Student: The target is a putative conserved cation transport regulator from Candidatus Glomeribacter gigasporarum, possibly a single domain: MPYQNLEELPDSIKKHLPAHAQHIYKAAFNQAWDEYQDAARRRDDASREETAHKVAWSAVKNQYEKNNETGQWKSKKSF

The starting nanobody is: QVQLQESGGGLVQAGGSLRLSCAASGNLTSFNNMGWYRQAPGKEREFVAGIQSDGSTVYADSVKGRFTISRDNAKNTVYLQMNSLKPEDTAVYYCAVRLLRLGRGATVSTYWGQGTQVTVSS

This is the structural model for those sequences.
């Protein structure tokens, strides 16, 4: 299901991502969810939702990196 | 497609200041990072400073406290204020824009300007 606001994001996302990264996650998830609409008619929603989560994480990782010791994400120092 | 035009480079004495500008035109996405790289002769291109669409900034350690990046979202323009310039800051400075393109396979498009020469004499 697409997310209407940041509060609806999964707890792990809200807990570990800064607000700008959460906006990226939400936008990327929602657009991928919409784009998989026709493919999901041939597959269950778990496949559609799993794909949208993978796309959302890929979008976040373009600009953010995880601190493996704390689990917190911060913006990358370079492009 | 995006076009970038840098300006503001030149020759300056050590300790001086310059302000670089880079105007972006074309199809920008909502989530974009703008920034500056530089390349001295015989060296690899290195990151200088970046600014996200929400205004948050990142600086290379070598320029912290001396350089300030800013942006005007209405003009799609990024600026680099360079103070306390040193001879080692001599380089061609490149504007860069990274556009996050959303969809099934979120991707990044990167665009570069042609560069502007900054020369700092002692």
């Amino acid at each position: 299901m697409p997310y209407q606001n940041l509060e609806e994001l999964p707890d792990s996302i809200k807990k570990h991502l800064p607000a700008h990264a959460q906006h990226i996650y939400k936008a990327a998830f929602n657009q991928a969810w919409d784009e998989y609409q026709d493919a999901a008619r041939r597959r269950d929603d778990a496949s559609r939702e799993e794909t949208a989560h993978k796309v959302a994480w890929s979008a976040v990782k373009n600009q953010y990196e995880k601190n493996n010791e704390t689990g917190q994400w911060k913006s990358k120092k370079s492009f | 497609q995006v076009q970038l035009q840098e300006s503001g480079g030149g020759l300056v004495q050590a300790g001086g200041s310059l302000r670089l500008s880079c105007a972006a035109s074309g199809n920008l996405t909502s989530f974009n990072n703008m920034g500056w790289y530089r390349q001295a002769p015989g060296k690899e291109r290195e990151f200088v400073a970046g600014i996200q669409s929400d205004g948050s900034t990142v600086y290379a350690d070598s320029v912290k406290g001396r350089f300030t990046i800013s942006r005007d979202n209405a003009k799609n323009t990024v600026y680099l204020q360079m103070n306390s310039l040193k001879p080692e800051d001599t380089a061609v400075y490149y504007c860069a824009v990274r556009l996050l393109r959303l969809g099934r396979g979120a991707t990044v498009s990167t665009y570069w300007g042609q560069g502007t020469q900054v020369t700092v004499s002692s």

How does it sit, numbering each chain sequentially?

Tutor: Every structure and outcome here is computed, not measured. In CDR1, binder F31 lies against target helix residues H20, H23, I24 and A27. CDR3 reaches across the helices, from target A27 and Y36 to A59 and N62. The target's tail, K77 to F79, rests against the framework and neighbouring CDR residues. The best design so far, initially this one, is our template.

Student: The first trial combines N33->Y, R98->H and R104->K. Binder N33 and R98 touch target F79, while R104 hydrogen-bonds to target E35 and rests against Y36. Should I expect a boost in binding?

Tutor: No, expect a decline. No reliable pose emerges. Disturbing both the tail contacts and the E35 bonds may be too much, but no single substitution can be blamed.

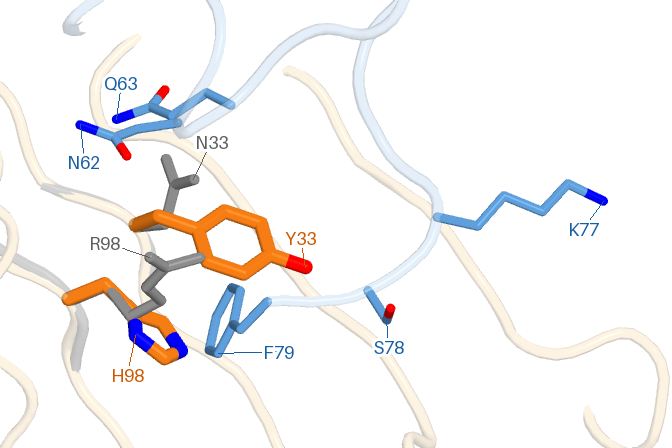
N33->Y and R98->H overlaid on the template's pose near target Q63 and F79, with old side chains gray, new ones orange and target residues blue. Throughout, dashed lines are the polar contacts of just the one model drawn; some don't hold up in repeat predictions, and the text doesn't count them.

Student: Binder L28, in CDR1, has no lasting target contact. In what direction, if any, would L28->I move predicted binding?

Tutor: It stays about where it is. Isoleucine makes no lasting contact either, so the template stands.

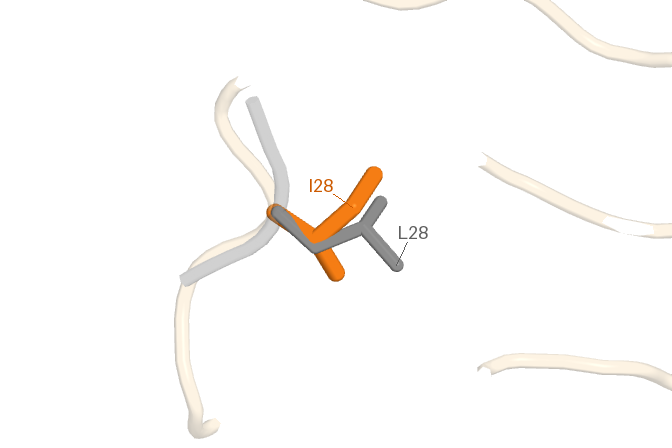
L28->I, with no target residue near enough to draw.

Student: Binder F31 covers target H20, H23, I24 and A27. Is the F31->H variant predicted to bind less or more avidly than the template?

Tutor: Less avidly, and its placement is uncertain. Histidine's smaller, more polar ring probably suits the nonpolar I24 and A27 less well.

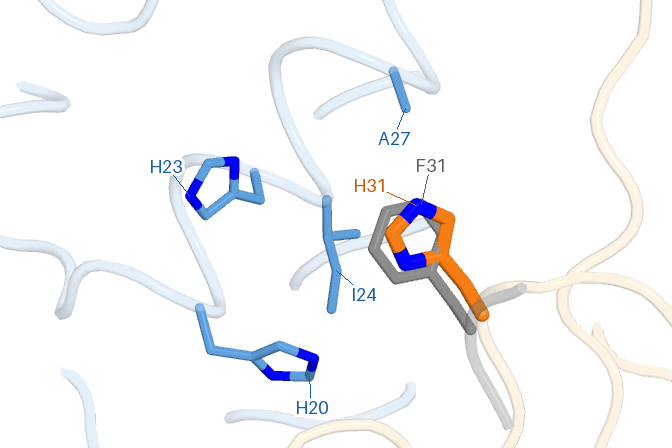
F31->H beside target H20, H23, I24 and A27.

Student: Take N33->D, Q52->R and L102->P. Binder N33 touches target F79, Q52 in CDR2 hydrogen-bonds to target Y64, and L102 lies on target A27 and A28, its backbone bonding to Q31. Is the predicted effect on affinity enhancing, neutral or detrimental?

Tutor: Detrimental, with no dependable pose. Proline lacks a backbone NH and could distort CDR3, and aspartate puts charge beside an aromatic ring, but the three effects cannot be separated.

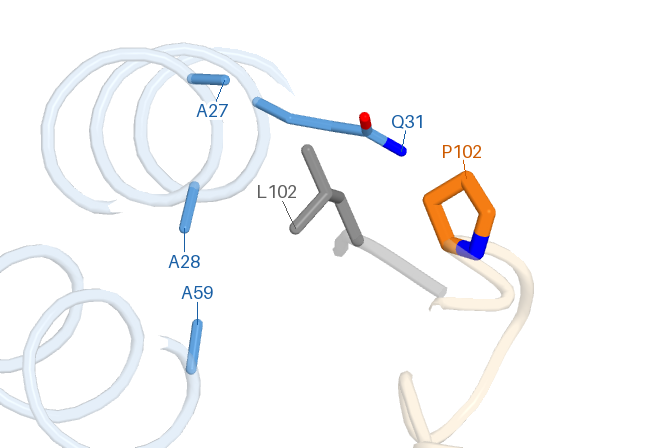
L102->P overlaid on the template's pose near target A27, A28, Q31 and A59.

Student: Should I expect L102->N alone, replacing that leucine on target A27 and A28, to boost binding?

Tutor: No, expect a steep decline. The complex has no convincing arrangement. Those alanines offer methyl groups, which likely make poor partners for a polar amide.

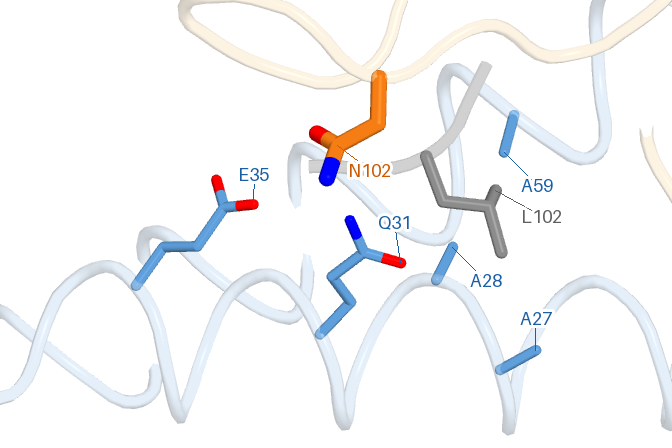
L102->N overlaid on the template's pose near target A27, A28 and Q31.

Student: Next come G35->L, L102->F and T107->K. Besides that same leucine, these replace binder G35, which grazes target F79, and T107, which grazes target N62. Which way would predicted binding move?

Tutor: Essentially nowhere, so the template stays. Binder F102 covers target A27, A28, Q31 and A59 and keeps the backbone bond, while L35 and K107 remain marginal. Target F79 gains binder Q52, V58 and R98 interactions but loses Y37, and binder R104 loosens on target E35. Gains and losses may cancel, and position 102 appears to accept another hydrophobic residue.

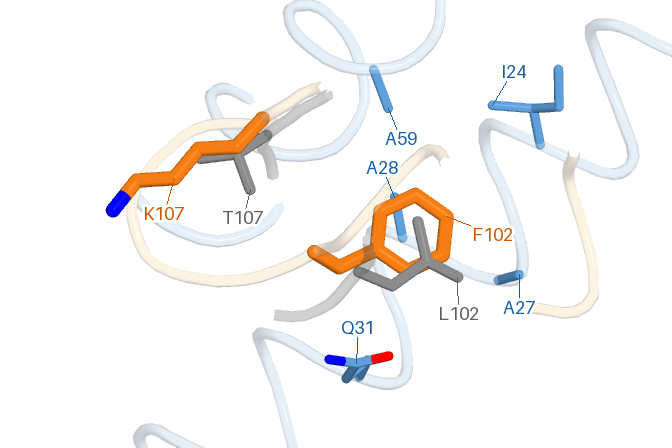
L102->F and T107->K near target A27, A28, Q31 and A59.

Student: Binder S53, in CDR2, only brushes target H20. Would S53->A bind less or more avidly in the predictions?

Tutor: Less avidly, with no trustworthy pose. So faint a contact does not explain the loss.

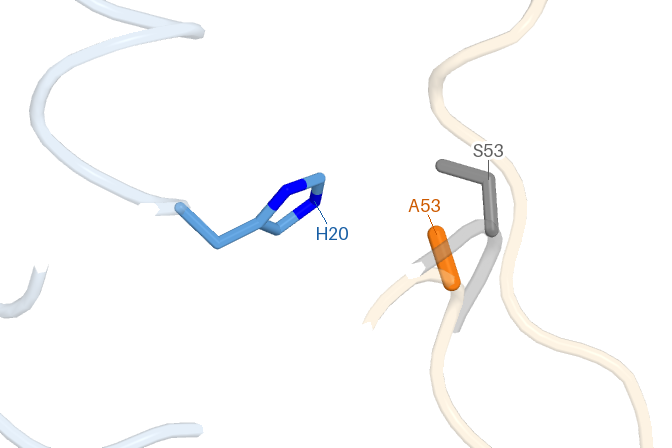
S53->A beside target H20.

Student: How would you classify the predicted effect of G35->Y, at the glycine skimming target F79?

Tutor: Detrimental, and the pose is unresolved. Leucine is tolerated here alongside other substitutions, so perhaps tyrosine's longer, rigid side chain crowds the tail.

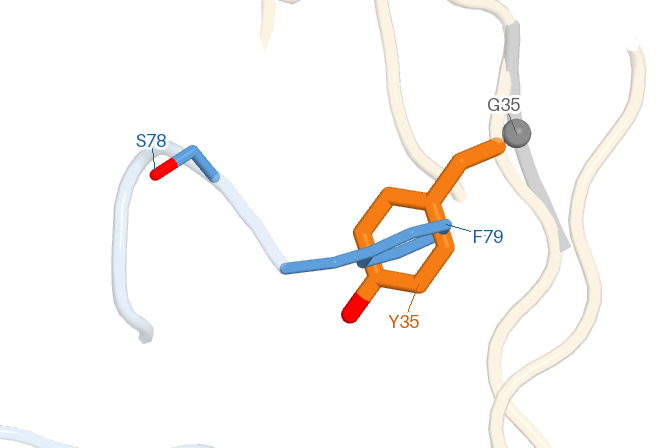
G35->Y overlaid on the template's pose near target S78 and F79.

Student: Now Q52->R, S56->G and G105->V. Binder Q52 bonds to target Y64, S56 has no persistent contact, and G105 hardly reaches target V55. Should I expect a boost in binding?

Tutor: Yes, a large boost is likely, and this becomes the template. Binder R52 hydrogen-bonds to target Y64 and S75 and lies against F79. G56 still makes no steady contact, and V105 remains peripheral. Binder R104 adds a backbone bond to target Y36, while binder Y37's packing on F79 and L102's bond to Q31 disappear. Arginine's reach and multiple donors offer a plausible explanation, but it is not isolated here, and it also appears in an earlier losing combination.

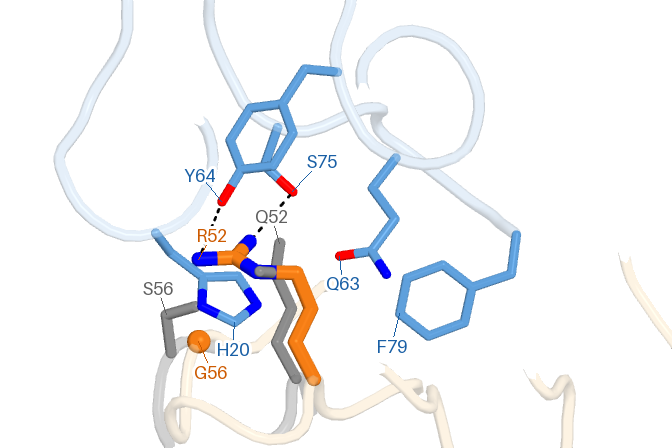
Q52->R and S56->G near target Y64, S75 and F79.

Student: Binder F31 still covers target H20, H23, I24 and A27. In what direction would F31->D move predicted binding?

Tutor: Sharply downward. Aspartate merely brushes target H20, I24 and Q63. A short, charged side chain presumably cannot replace the ring's broad nonpolar contact.

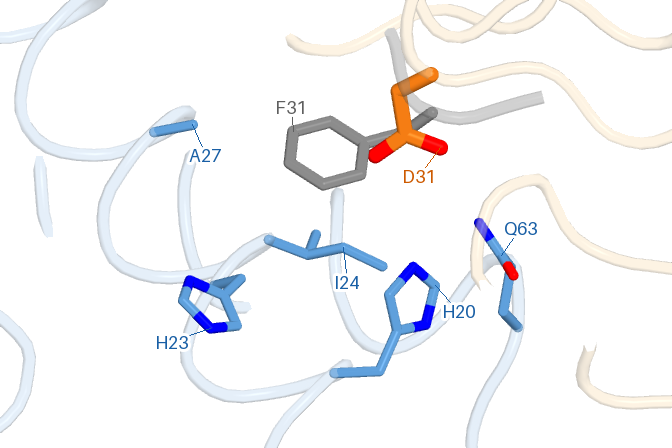
F31->D near target H20, H23, I24, A27 and Q63.

Student: And with F31->Y on that same patch, is predicted binding less or more avid?

Tutor: About equally avid, so we keep phenylalanine. Tyrosine preserves the packing and adds a hydrogen bond to target H23's backbone, without evident benefit. The six-membered ring seems to be what matters.

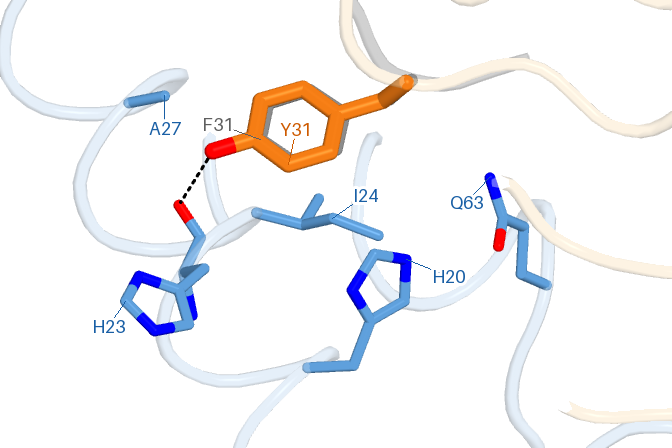
F31->Y near target H20, H23, I24 and A27.

Student: In this template, binder N33 touches target Q63 and F79. Is N33->I predicted to be enhancing, neutral or detrimental?

Tutor: Enhancing, and it becomes the template. Isoleucine keeps the same partners, probably giving F79 a better nonpolar surface. Binder F31 gains a backbone bond to target Q63 while leaving H20, and binder R52 now packs against target Y64.

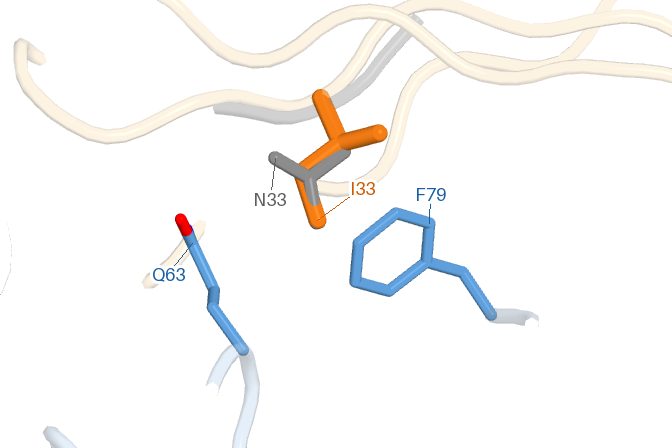
N33->I beside target Q63 and F79.

Student: Consider I33->T, R52->I and V105->L. Binder I33 touches target Q63 and F79; R52 touches those and H20, and bonds to Y64 and S75; V105 skims target V55. Should I expect a boost in binding?

Tutor: No, expect a large decline, with no credible pose. Isoleucine cannot make arginine's side-chain hydrogen bonds, and threonine offers less nonpolar surface. Either could contribute, and leucine is not cleared.

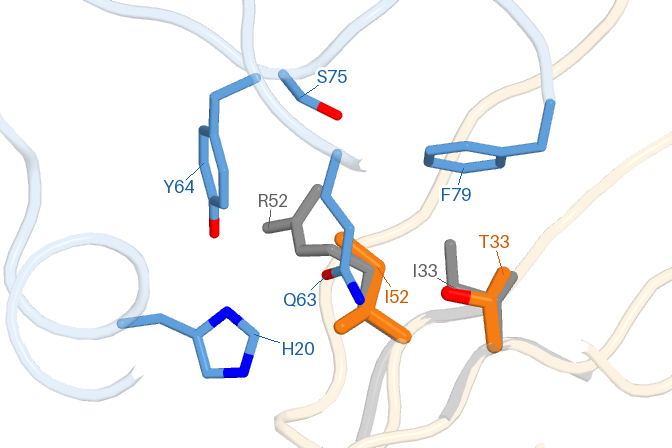
R52->I and I33->T overlaid on the template's pose near target Y64, S75 and F79.

Student: What about I33->H, L100->I and L102->D? Binder I33 meets target Q63 and F79, L100 meets A59 and N62, and L102 meets A27, A28 and Q31. Where would predicted binding go?

Tutor: Far downward, and the binder's position is undetermined. Aspartate against the alanines is a suspect, given asparagine's result there, though the other substitutions may also hurt.

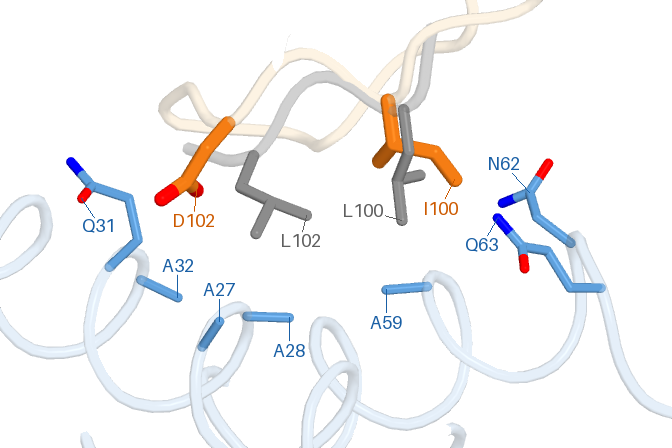
L102->D and L100->I overlaid on the template's pose near target A27, A28, A59 and N62.

Student: Next are I33->L, Y59->M and R104->G. Binder I33 contacts target Q63 and F79, Y59 grazes target K77, and R104 packs against and bonds to target E35 and Y36. Is predicted binding less or more avid?

Tutor: Much less avid. Binder G104 retains only a backbone bond to target E35, L33 keeps F79 but loses Q63, and M59 remains marginal. Binder F31 trades its Q63 bond for H20 contact, L102 trades packing on Q31 for a backbone bond, and R98 leaves F79. Losing arginine's packing probably matters, though leucine's different shape may too.

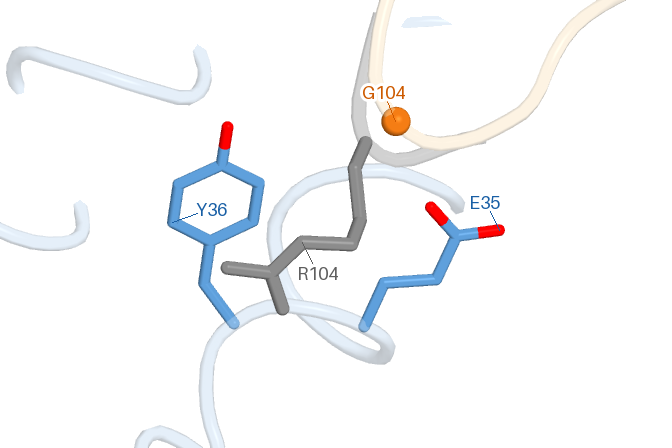
R104->G beside target E35 and Y36.

Student: Binder S53 still just brushes target H20. How would you classify the predicted effect of S53->A on this template?

Tutor: Neutral, so serine stays. Alanine is equally peripheral, and target H20 exchanges binder R52 for F31. The same substitution hurts the starting design; perhaps the improved interface absorbs small disturbances better.

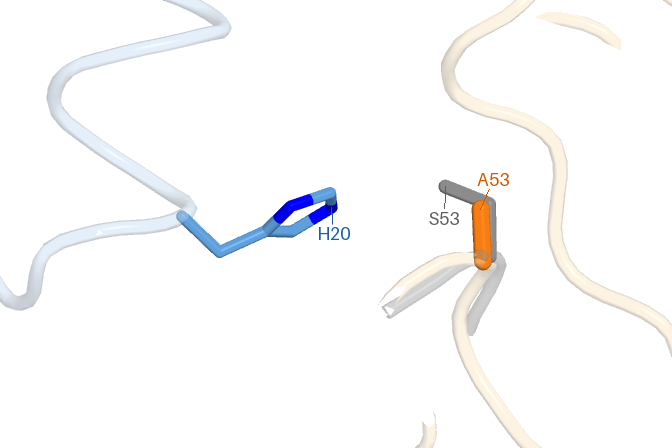
S53->A next to target H20.

Student: Take F31->D, L100->Y and R104->S. Binder F31 lies on target H23, I24 and A27, its backbone bonding to Q63; L100 meets target A59 and N62; R104 holds target E35 and Y36. Should I expect a boost in binding?

Tutor: No, expect a large decline. The binder adopts a different pose. Its D31 bonds to target S75, Y100 packs on H20, Y64 and S75 and bonds to Q63's backbone, and S104 has no stable contact. These new contacts apparently cannot replace the old ones, and F31->D is already costly alone.

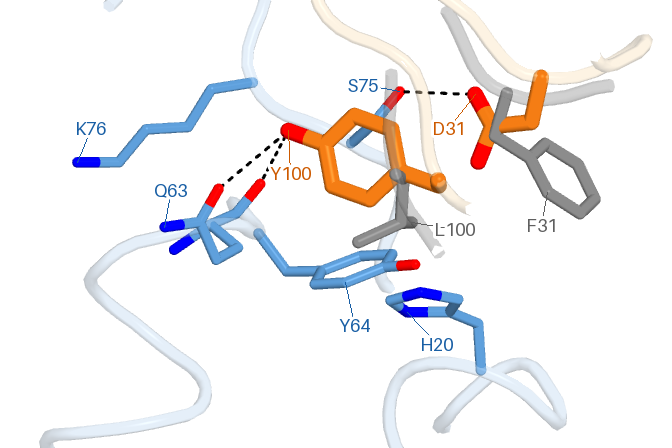
L100->Y and F31->D near target H20, Y64 and S75, with the old binder overlaid on the new pose.

Student: Which design is best overall?

Tutor: The template carrying Q52->R, S56->G, G105->V and N33->I. It has a confidently modelled interface and is predicted to bind far better than the start: QVQLQESGGGLVQAGGSLRLSCAASGNLTSFNIMGWYRQAPGKEREFVAGIRSDGGTVYADSVKGRFTISRDNAKNTVYLQMNSLKPEDTAVYYCAVRLLRLGRVATVSTYWGQGTQVTVSS

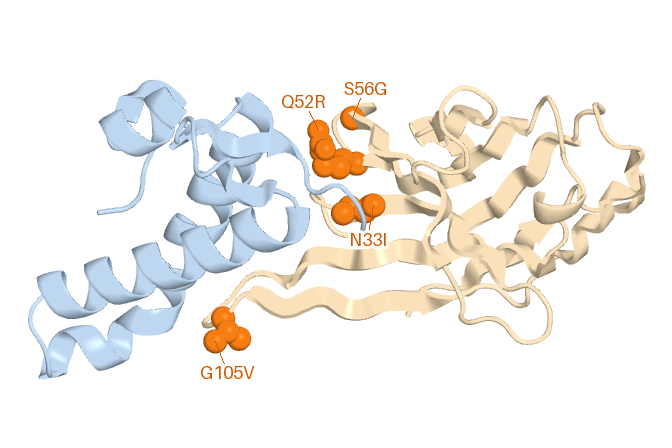
The whole final complex, with the target pale blue, the binder pale orange and side chains that differ from the start as orange spheres.

Student: What does this target want from a binder?

Tutor: The predictions favor phenylalanine or tyrosine at binder 31, over target H23, I24 and A27, and a hydrophobic residue at 102, over target A27 and A28. They favor surrounding target F79 with nonpolar surface, including isoleucine at binder 33, supported by F47, V58 and R98.

With evidence only from combined substitutions, they also favor arginine at 52, bonding to target Y64 and S75, arginine at 104, against target E35 and Y36, and keeping leucine at 100, against target A59 and N62.

They disfavor histidine or aspartate at binder 31, polar residues at 102 and tyrosine at 35. An extra hydrogen bond need not help, and a marginal position such as 53 can be tolerant in one template and sensitive in another.